Client: The target is the DUF2384 domain-containing protein from Georgenia yuyongxinii.

Target sequence: MTQIEAWLLGEPPLHELVRLLNAHLGTTLVAALSGATVSTLAERWAVVDGLVPSPPEEERLRAAHRIWMQLAAAEGSDVARAWFIGTNPVLDGIAPVMALREGRTKDVQDAATAFTTGTWAD

Starting antibody Fv: VH: EVQLVESGGGLVQPGGSLRLSCAASGFTISDNYMSWVRQAPGKGLEWVSVINLDGKTKYADSVKGRFTISRHNSKNTLYLQMNSLRAEDTAVYYCARDSRRRPVWGQGTTVTVSS VL: DIVMTQSPSFLSASVGDRVTITCRASQGISWTVAWYQQKPGKAPKLLIYAASFLKSGVPSRFSGSGSGTEFTLTISSLQPEDFATYYCQQNDYYRPLTFGQGTKLEIK

Structure prediction before any mutation:
Amino acid sequence: MTQIEAWLLGEPPLHELVRLLNAHLGTTLVAALSGATVSTLAERWAVVDGLVPSPPEEERLRAAHRIWMQLAAAEGSDVARAWFIGTNPVLDGIAPVMALREGRTKDVQDAATAFTTGTWAD
Amino acid sequence: EVQLVESGGGLVQPGGSLRLSCAASGFTISDNYMSWVRQAPGKGLEWVSVINLDGKTKYADSVKGRFTISRHNSKNTLYLQMNSLRAEDTAVYYCARDSRRRPVWGQGTTVTVSS
Amino acid sequence: DIVMTQSPSFLSASVGDRVTITCRASQGISWTVAWYQQKPGKAPKLLIYAASFLKSGVPSRFSGSGSGTEFTLTISSLQPEDFATYYCQQNDYYRPLTFGQGTKLEIK
């Protein structure tokens, strides 16, 4: 997908998405949530014409970006950052960063939506 | 300026009813978590009821079945209908916007339930 | 529902003292705990949100910490205007909001 096509669909180019995540969460957490074993990969993904994340890493990065945008809009950056690293009762007591790393992207998205709109178990 | 103003408190006999109103300005009620919190004389804060962004409601066990929270979006006003009132419902009732970072509280309205 | 239990319920201290108030959750919660100050006849005022973030305009002598089940509010050097009742509140939105029973702080 070209950079222009991504903008037309409302998603930033992957390197810009990663650069934004790095700025807010730091490269260590961004690499962790993506499933990478080396934290410097998050820096290298953020460079124009840099390394390309694997499809599973890209999926996690794109999910993290959507979740970040939702949380930051609703709660501000400080709370959004704290949410990613704090233990979460609807994620079995682990942090959203770790749940994303485990590939639980739907669970993390649902937890973020519940956090911003209120979860009321039936 | 962001503000919440409660009204409708007063003296009522046990078994009676009252409707509290909370007028909001500076923000939209339907975009927020809105709560009623009460405080009996000399006692702590007690959550009473909440309405979430989706319009779903929850109640403290002590008021469930007797109180109803609602909102009127075009009037930007939150309501608490209180039925079957008891002496232990005597309190100052606060309307609150439940925002983690930017909560807003009204000044409170006093409800006294007494023979 | 989550029960929030504060200790102590009552505290007497002198100006300049370091004061710590503890709030314990009945089971593990997220980190979204708020601390409120309330003076007689007034609505509660937010001091700390999300366990440790200071609300804009609140003096830096106030700080918060904690996670899981135990949370603390600390006043590093007590001032005369800090005479008040303090409440913790759980507000993770996954469960109904609940308040601690309060801690009344008196200045000697």

Consultant: All structures and binding effects discussed here are computed, not measured.

Client: Numbering each chain sequentially, how does arginine fare in place of both light Trp31 and light Thr32?

Consultant: The calculation strongly disfavors it. Trp31 rests against the target's Val79, Ala82, Trp83, Gly86 and Phe115, and Thr32 also meets Phe115. The candidate has no reliable pose, but this largely nonpolar patch probably suits positive charges poorly.

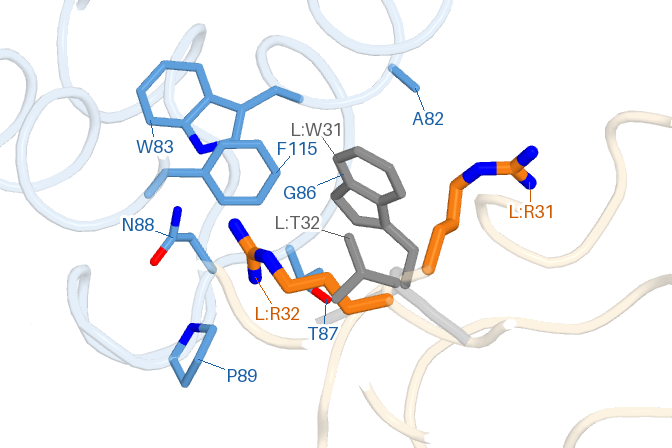
Arginines in place of light Trp31 and Thr32 near the target's Trp83 and Phe115, with old side chains gray, new ones orange and target residues blue. In every panel, a dashed line is a polar contact in that particular model; some don't hold up in repeat predictions, and the text doesn't count them.

Client: What about isoleucine in place of heavy Lys58, leucine in place of light Phe53 and serine in place of light Tyr94?

Consultant: That is heavily disfavored, with no dependable pose. Lys58 lies against the target's Trp120, and Phe53 against its Asp78 and Ala82. Tyr94, in CDR-L3, covers the target's Pro89, Val90, Ala114 and Phe115 while hydrogen bonding to Trp83, Asn88 and the Ala111 backbone. Serine is too short to do all that, making it a likely culprit.

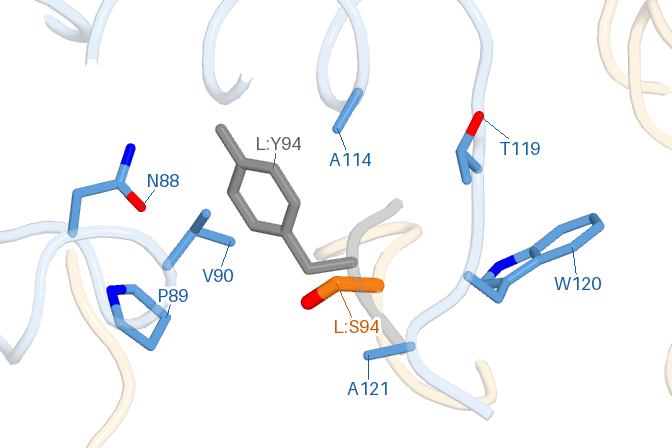
Serine in place of light Tyr94, near the target's Asn88, Pro89, Val90 and Ala114.

Client: And isoleucine in place of heavy Leu53, with serine in place of heavy Arg100?

Consultant: The calculation disfavors it by a wide margin. Leu53 only grazes the target's Thr116 and Thr117. Arg100, in CDR-H3, forms a salt bridge with the target's Glu75, lies against Phe115 and bonds to its backbone. The new pose is uncertain, but serine presumably cannot span that space.

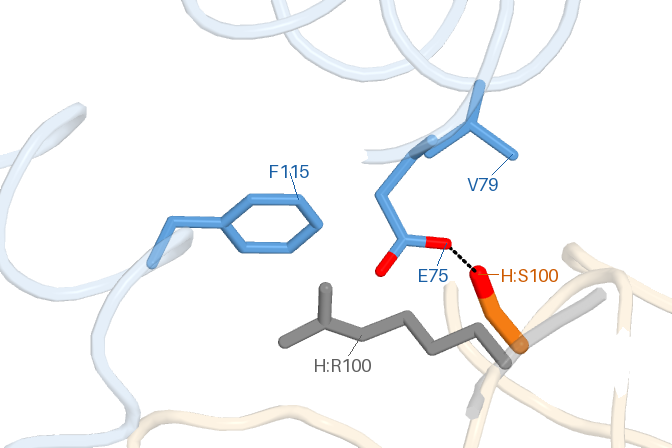
Serine in place of heavy Arg100, near the target's Glu75, Val79 and Phe115.

Client: Suppose phenylalanine goes in place of both heavy Tyr33 and light Tyr49, and isoleucine in place of light Tyr94?

Consultant: It is plainly disfavored. Tyr33 touches the target's Gly118 and hydrogen bonds to Trp120, while Tyr49, in the framework, meets Val79. Every mutation here removes a hydroxyl, and Tyr94 also loses its ring. That may cost its polar anchoring, though no trustworthy pose shows which loss matters.

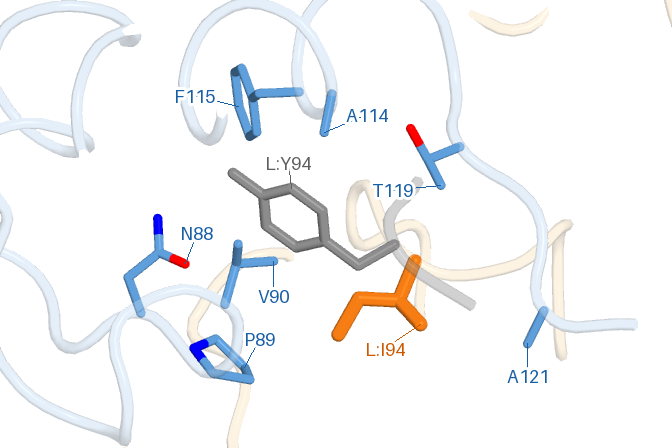
Isoleucine in place of light Tyr94, near the target's Pro89, Val90, Ala114 and Phe115.

Client: How about lysine in place of heavy Arg100, leucine in place of light Tyr49 and tryptophan in place of light Tyr93?

Consultant: This candidate is strongly disfavored and cannot be placed reliably. Lysine keeps the charge but lacks arginine's flat end, and leucine removes the ring beside the target's Val79. Tyr93 only skims the target's Ala114, Phe115 and Gly118, where tryptophan might be too bulky. Keeping the positive charge is not enough in this combination.

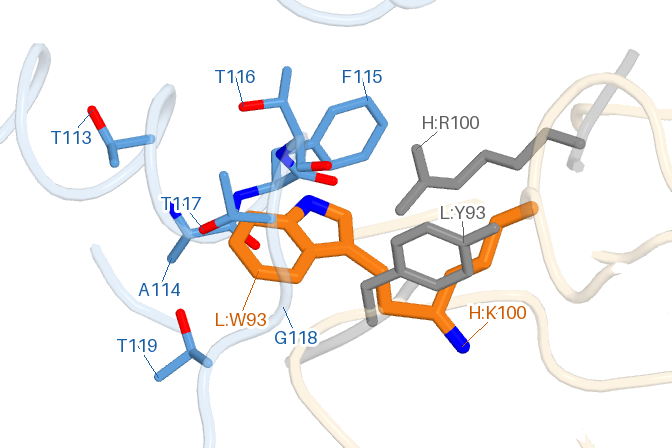
Tryptophan in place of light Tyr93 and lysine in place of heavy Arg100, with the target's Ala114, Phe115 and Gly118.

Client: What comes of glycine in place of heavy Lys58, tyrosine in place of light Phe53 and proline in place of light Arg95?

Consultant: The calculation comes down heavily against it and offers no firm pose. Glycine removes a side chain lining the target's Trp120, and tyrosine adds a hydroxyl near its Asp78. Arg95 touches the target's Pro89, and a proline there could distort the loop carrying Tyr94.

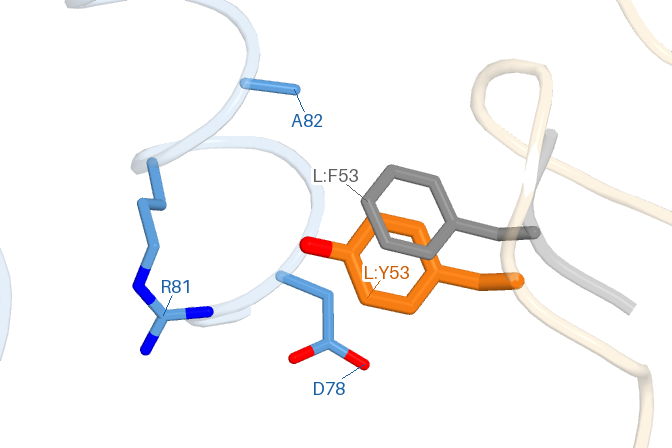
Tyrosine in place of light Phe53, near the target's Asp78, Arg81 and Ala82.

Client: And methionine in place of light Trp31, with isoleucine in place of light Arg95?

Consultant: It is neither favored nor disfavored, so the parent sequence stays. Met31 touches the target's Ile85 and Gly86 instead of tryptophan's broader patch, and Ile95 makes no lasting contact. The contacts don't explain why this costs so little, but neither original side chain seems indispensable.

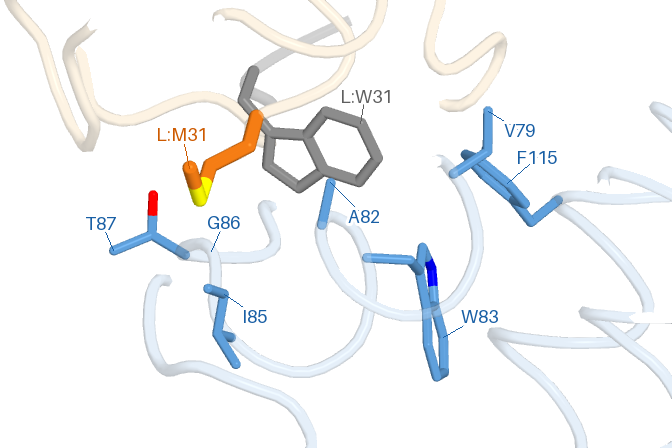
Methionine in place of light Trp31, near the target's Trp83, Ile85 and Gly86.

Client: What of proline in place of heavy Tyr33, tyrosine in place of heavy Arg100 and aspartate in place of light Asn91?

Consultant: The calculation strongly favors it, and it becomes the parent sequence. Tyr100 gives up the salt bridge but lies against the target's Glu75, Val79 and Phe115, bonding to Glu75 through its own backbone. Heavy Ser99 and the heavy Arg101 backbone gain hydrogen bonds to Glu75 too. Pro33 loses the target's Trp120 and just brushes Gly118, while light position 91 has no steady contact either way. Elsewhere, light Tyr94 loses its bond to the target's Trp83.

A ring filling the nonpolar space while neighbors satisfy Glu75 is a plausible explanation, though no mutation is isolated.

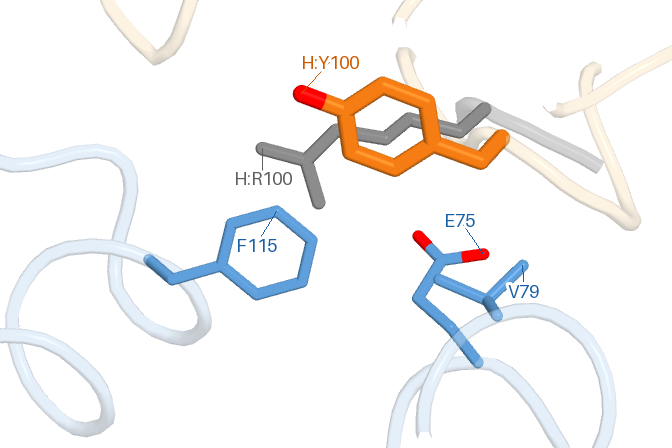
Tyrosine in place of heavy Arg100, near the target's Glu75, Val79 and Phe115.

Client: From there, how does aspartate do in place of both heavy Tyr100 and light Ser30, with methionine in place of light Phe53?

Consultant: It is sharply disfavored, and its pose is unresolved. Asp100 would trade the ring for a negative charge beside the target's Glu75, probably an unwelcome pairing. The other mutations could disturb Ser30's hydrogen bond to the target's Thr87 backbone and Phe53's contact with Asp78.

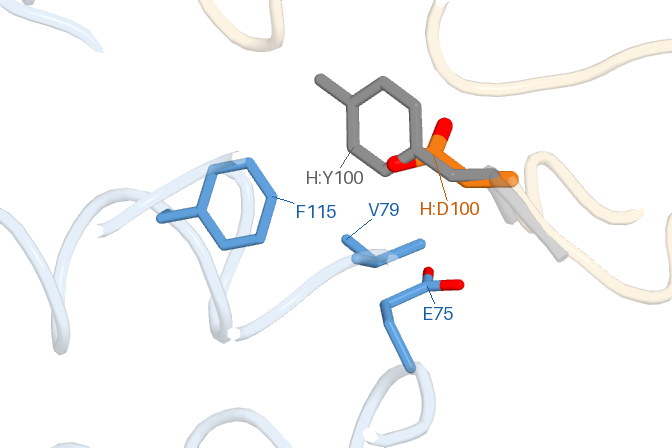
Aspartate in place of heavy Tyr100, near the target's Glu75, Val79 and Phe115.

Client: What about tyrosine in place of heavy Ser99, methionine in place of light Asp92 and alanine in place of light Tyr93?

Consultant: Here the calculation strongly prefers the parent sequence. Ser99 hydrogen bonds to the target's Glu75, where a large ring may not fit. Asp92 hardly reaches the target's Pro89, but Tyr93 now sits against Trp83, Asn88 and Pro89, which alanine could scarcely cover. Without a credible pose, these remain inferences.

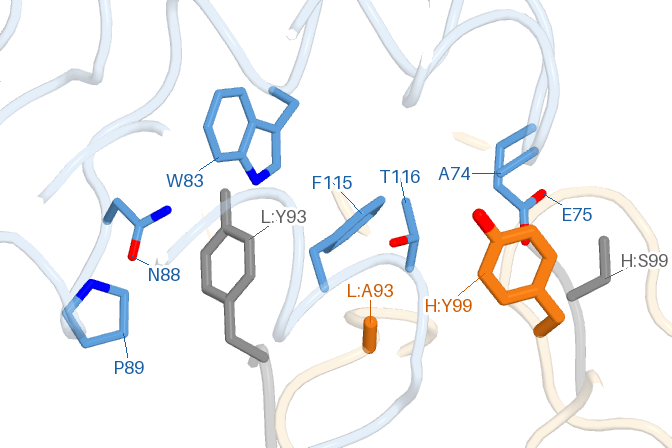
Alanine in place of light Tyr93 and tyrosine in place of heavy Ser99, with the target's Glu75, Trp83, Asn88 and Pro89.

Client: And on the heavy chain, glutamine in place of Asn52, serine in place of Thr57 and aspartate in place of Arg102?

Consultant: That is greatly disfavored, with no settled pose. Asn52 fits against the target's Gly118 and Trp120 and bonds to the Gly118 backbone, so a longer amide may overshoot. Thr57 is only at the fringe of Trp120. Arg102 bonds to the target's Ala74 backbone, and aspartate would bring negative charge toward Glu75.

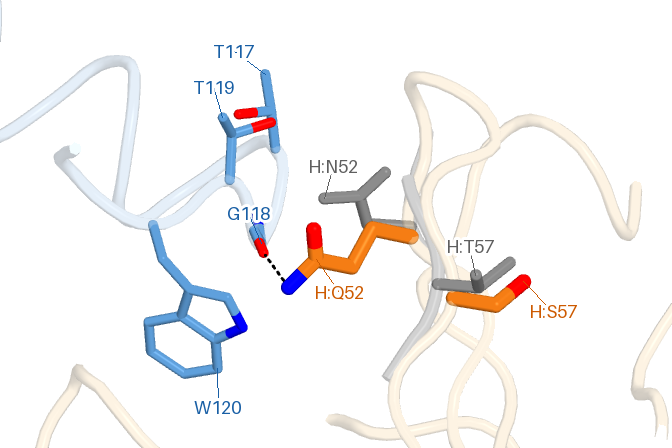
Glutamine in place of heavy Asn52 and serine in place of heavy Thr57, near the target's Gly118 and Trp120.

Client: How about leucine in place of heavy Asp54, and asparagine in place of both light Phe53 and light Asp91?

Consultant: This is clearly favored and carried forward. Leu54 loses a hydrogen bond to the target's Thr119 and only lightly touches it and Thr117. Asn53 stays against the target's Asp78, where a small amide may suit better than the bulkier side chains tried. Asn91 restores the starting residue, still without steady contact.

Nearby, light Tyr94 regains its bond to the target's Trp83, light Arg95 meets Pro89, and light Tyr93 shifts from Trp83 and Asn88 toward Gly118. The gain could therefore partly reflect CDR-L3 resettling.

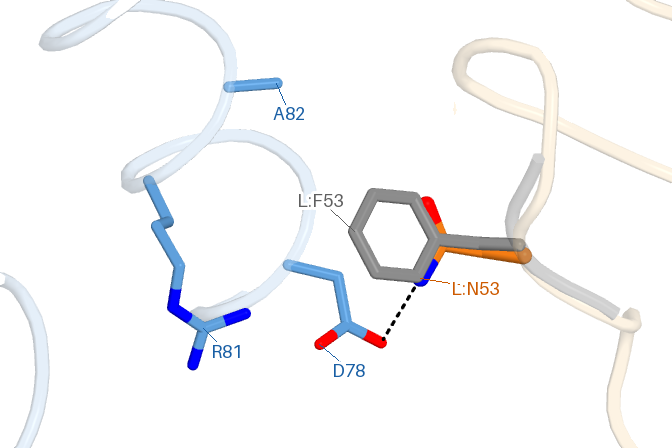
Asparagine in place of light Phe53, near the target's Asp78, Arg81 and Ala82.

Client: On the light chain, what about threonine in place of Asp92, lysine in place of Tyr94 and glycine in place of Arg95?

Consultant: The calculation strongly disfavors it and finds no convincing pose. Asp92 grazes the target's Pro89 and Arg95 rests on it. Lysine would put a charge where Tyr94's ring meets the target's Val90, Ala114 and Phe115, and glycine may loosen the loop.

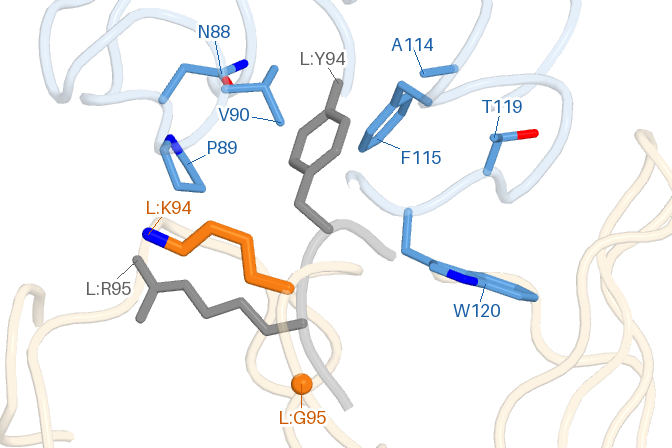
Lysine in place of light Tyr94 and glycine in place of light Arg95, near the target's Pro89, Val90 and Phe115.

Client: And isoleucine in place of heavy Leu53, with phenylalanine in place of light Tyr93?

Consultant: It is plainly favored and becomes the parent sequence. Like the leucine, Ile53 touches the target's Thr117 and shares a backbone hydrogen bond with it. Phe93 keeps the tyrosine's contacts with the target's Phe115 and Gly118, so the contacts don't explain the gain. Ile53's acceptance here suggests that Ser100 was the earlier problem, although the background differs.

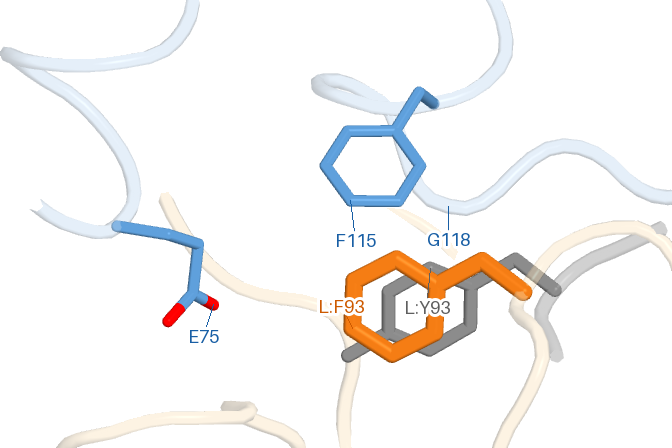
Phenylalanine in place of light Tyr93, near the target's Glu75, Phe115 and Gly118.

Client: Which design comes out best overall?

Consultant: That last candidate, which is strongly favored over the start and has a confidently predicted interface. It carries heavy Pro33, Ile53, Leu54 and Tyr100, plus light Asn53 and Phe93.

Final sequence: VH: EVQLVESGGGLVQPGGSLRLSCAASGFTISDNPMSWVRQAPGKGLEWVSVINILGKTKYADSVKGRFTISRHNSKNTLYLQMNSLRAEDTAVYYCARDSYRRPVWGQGTTVTVSS VL: DIVMTQSPSFLSASVGDRVTITCRASQGISWTVAWYQQKPGKAPKLLIYAASNLKSGVPSRFSGSGSGTEFTLTISSLQPEDFATYYCQQNDFYRPLTFGQGTKLEIK

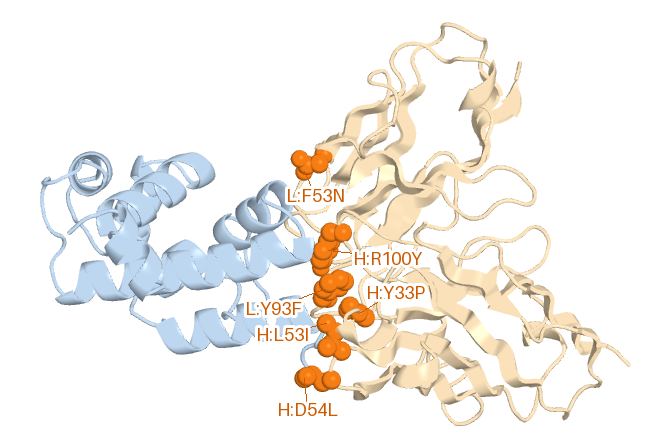
The final complex, with the target pale blue, the binder pale orange and side chains that differ from the start as orange spheres.

Client: So what does this target want from a binder?

Consultant: The predictions favor aromatic rings around the target's Phe115, supplied by heavy Tyr100 and light Trp31, Phe93 and Tyr94, although methionine is tolerated at light 31. Light Tyr94 also hydrogen bonds to the target's Trp83 and Ala111, and every candidate replacing it is disfavored.

The acidic edge is best met by hydrogen bonding: heavy Ser99 and the CDR-H3 backbone at the target's Glu75, and light Tyr49 and Asn53 at its Asp78. The target's Trp120 is lined by heavy Val50, Asn52, Lys56 and Lys58, and its Thr117 by nonpolar heavy Ile53 and Leu54.

The predictions argue against short side chains at heavy 100 or light 93 and 94, negative charge near the target's Glu75, and positive charge at light 31, 32 or 94. Because the mutations come in groups, each of these preferences remains an inference.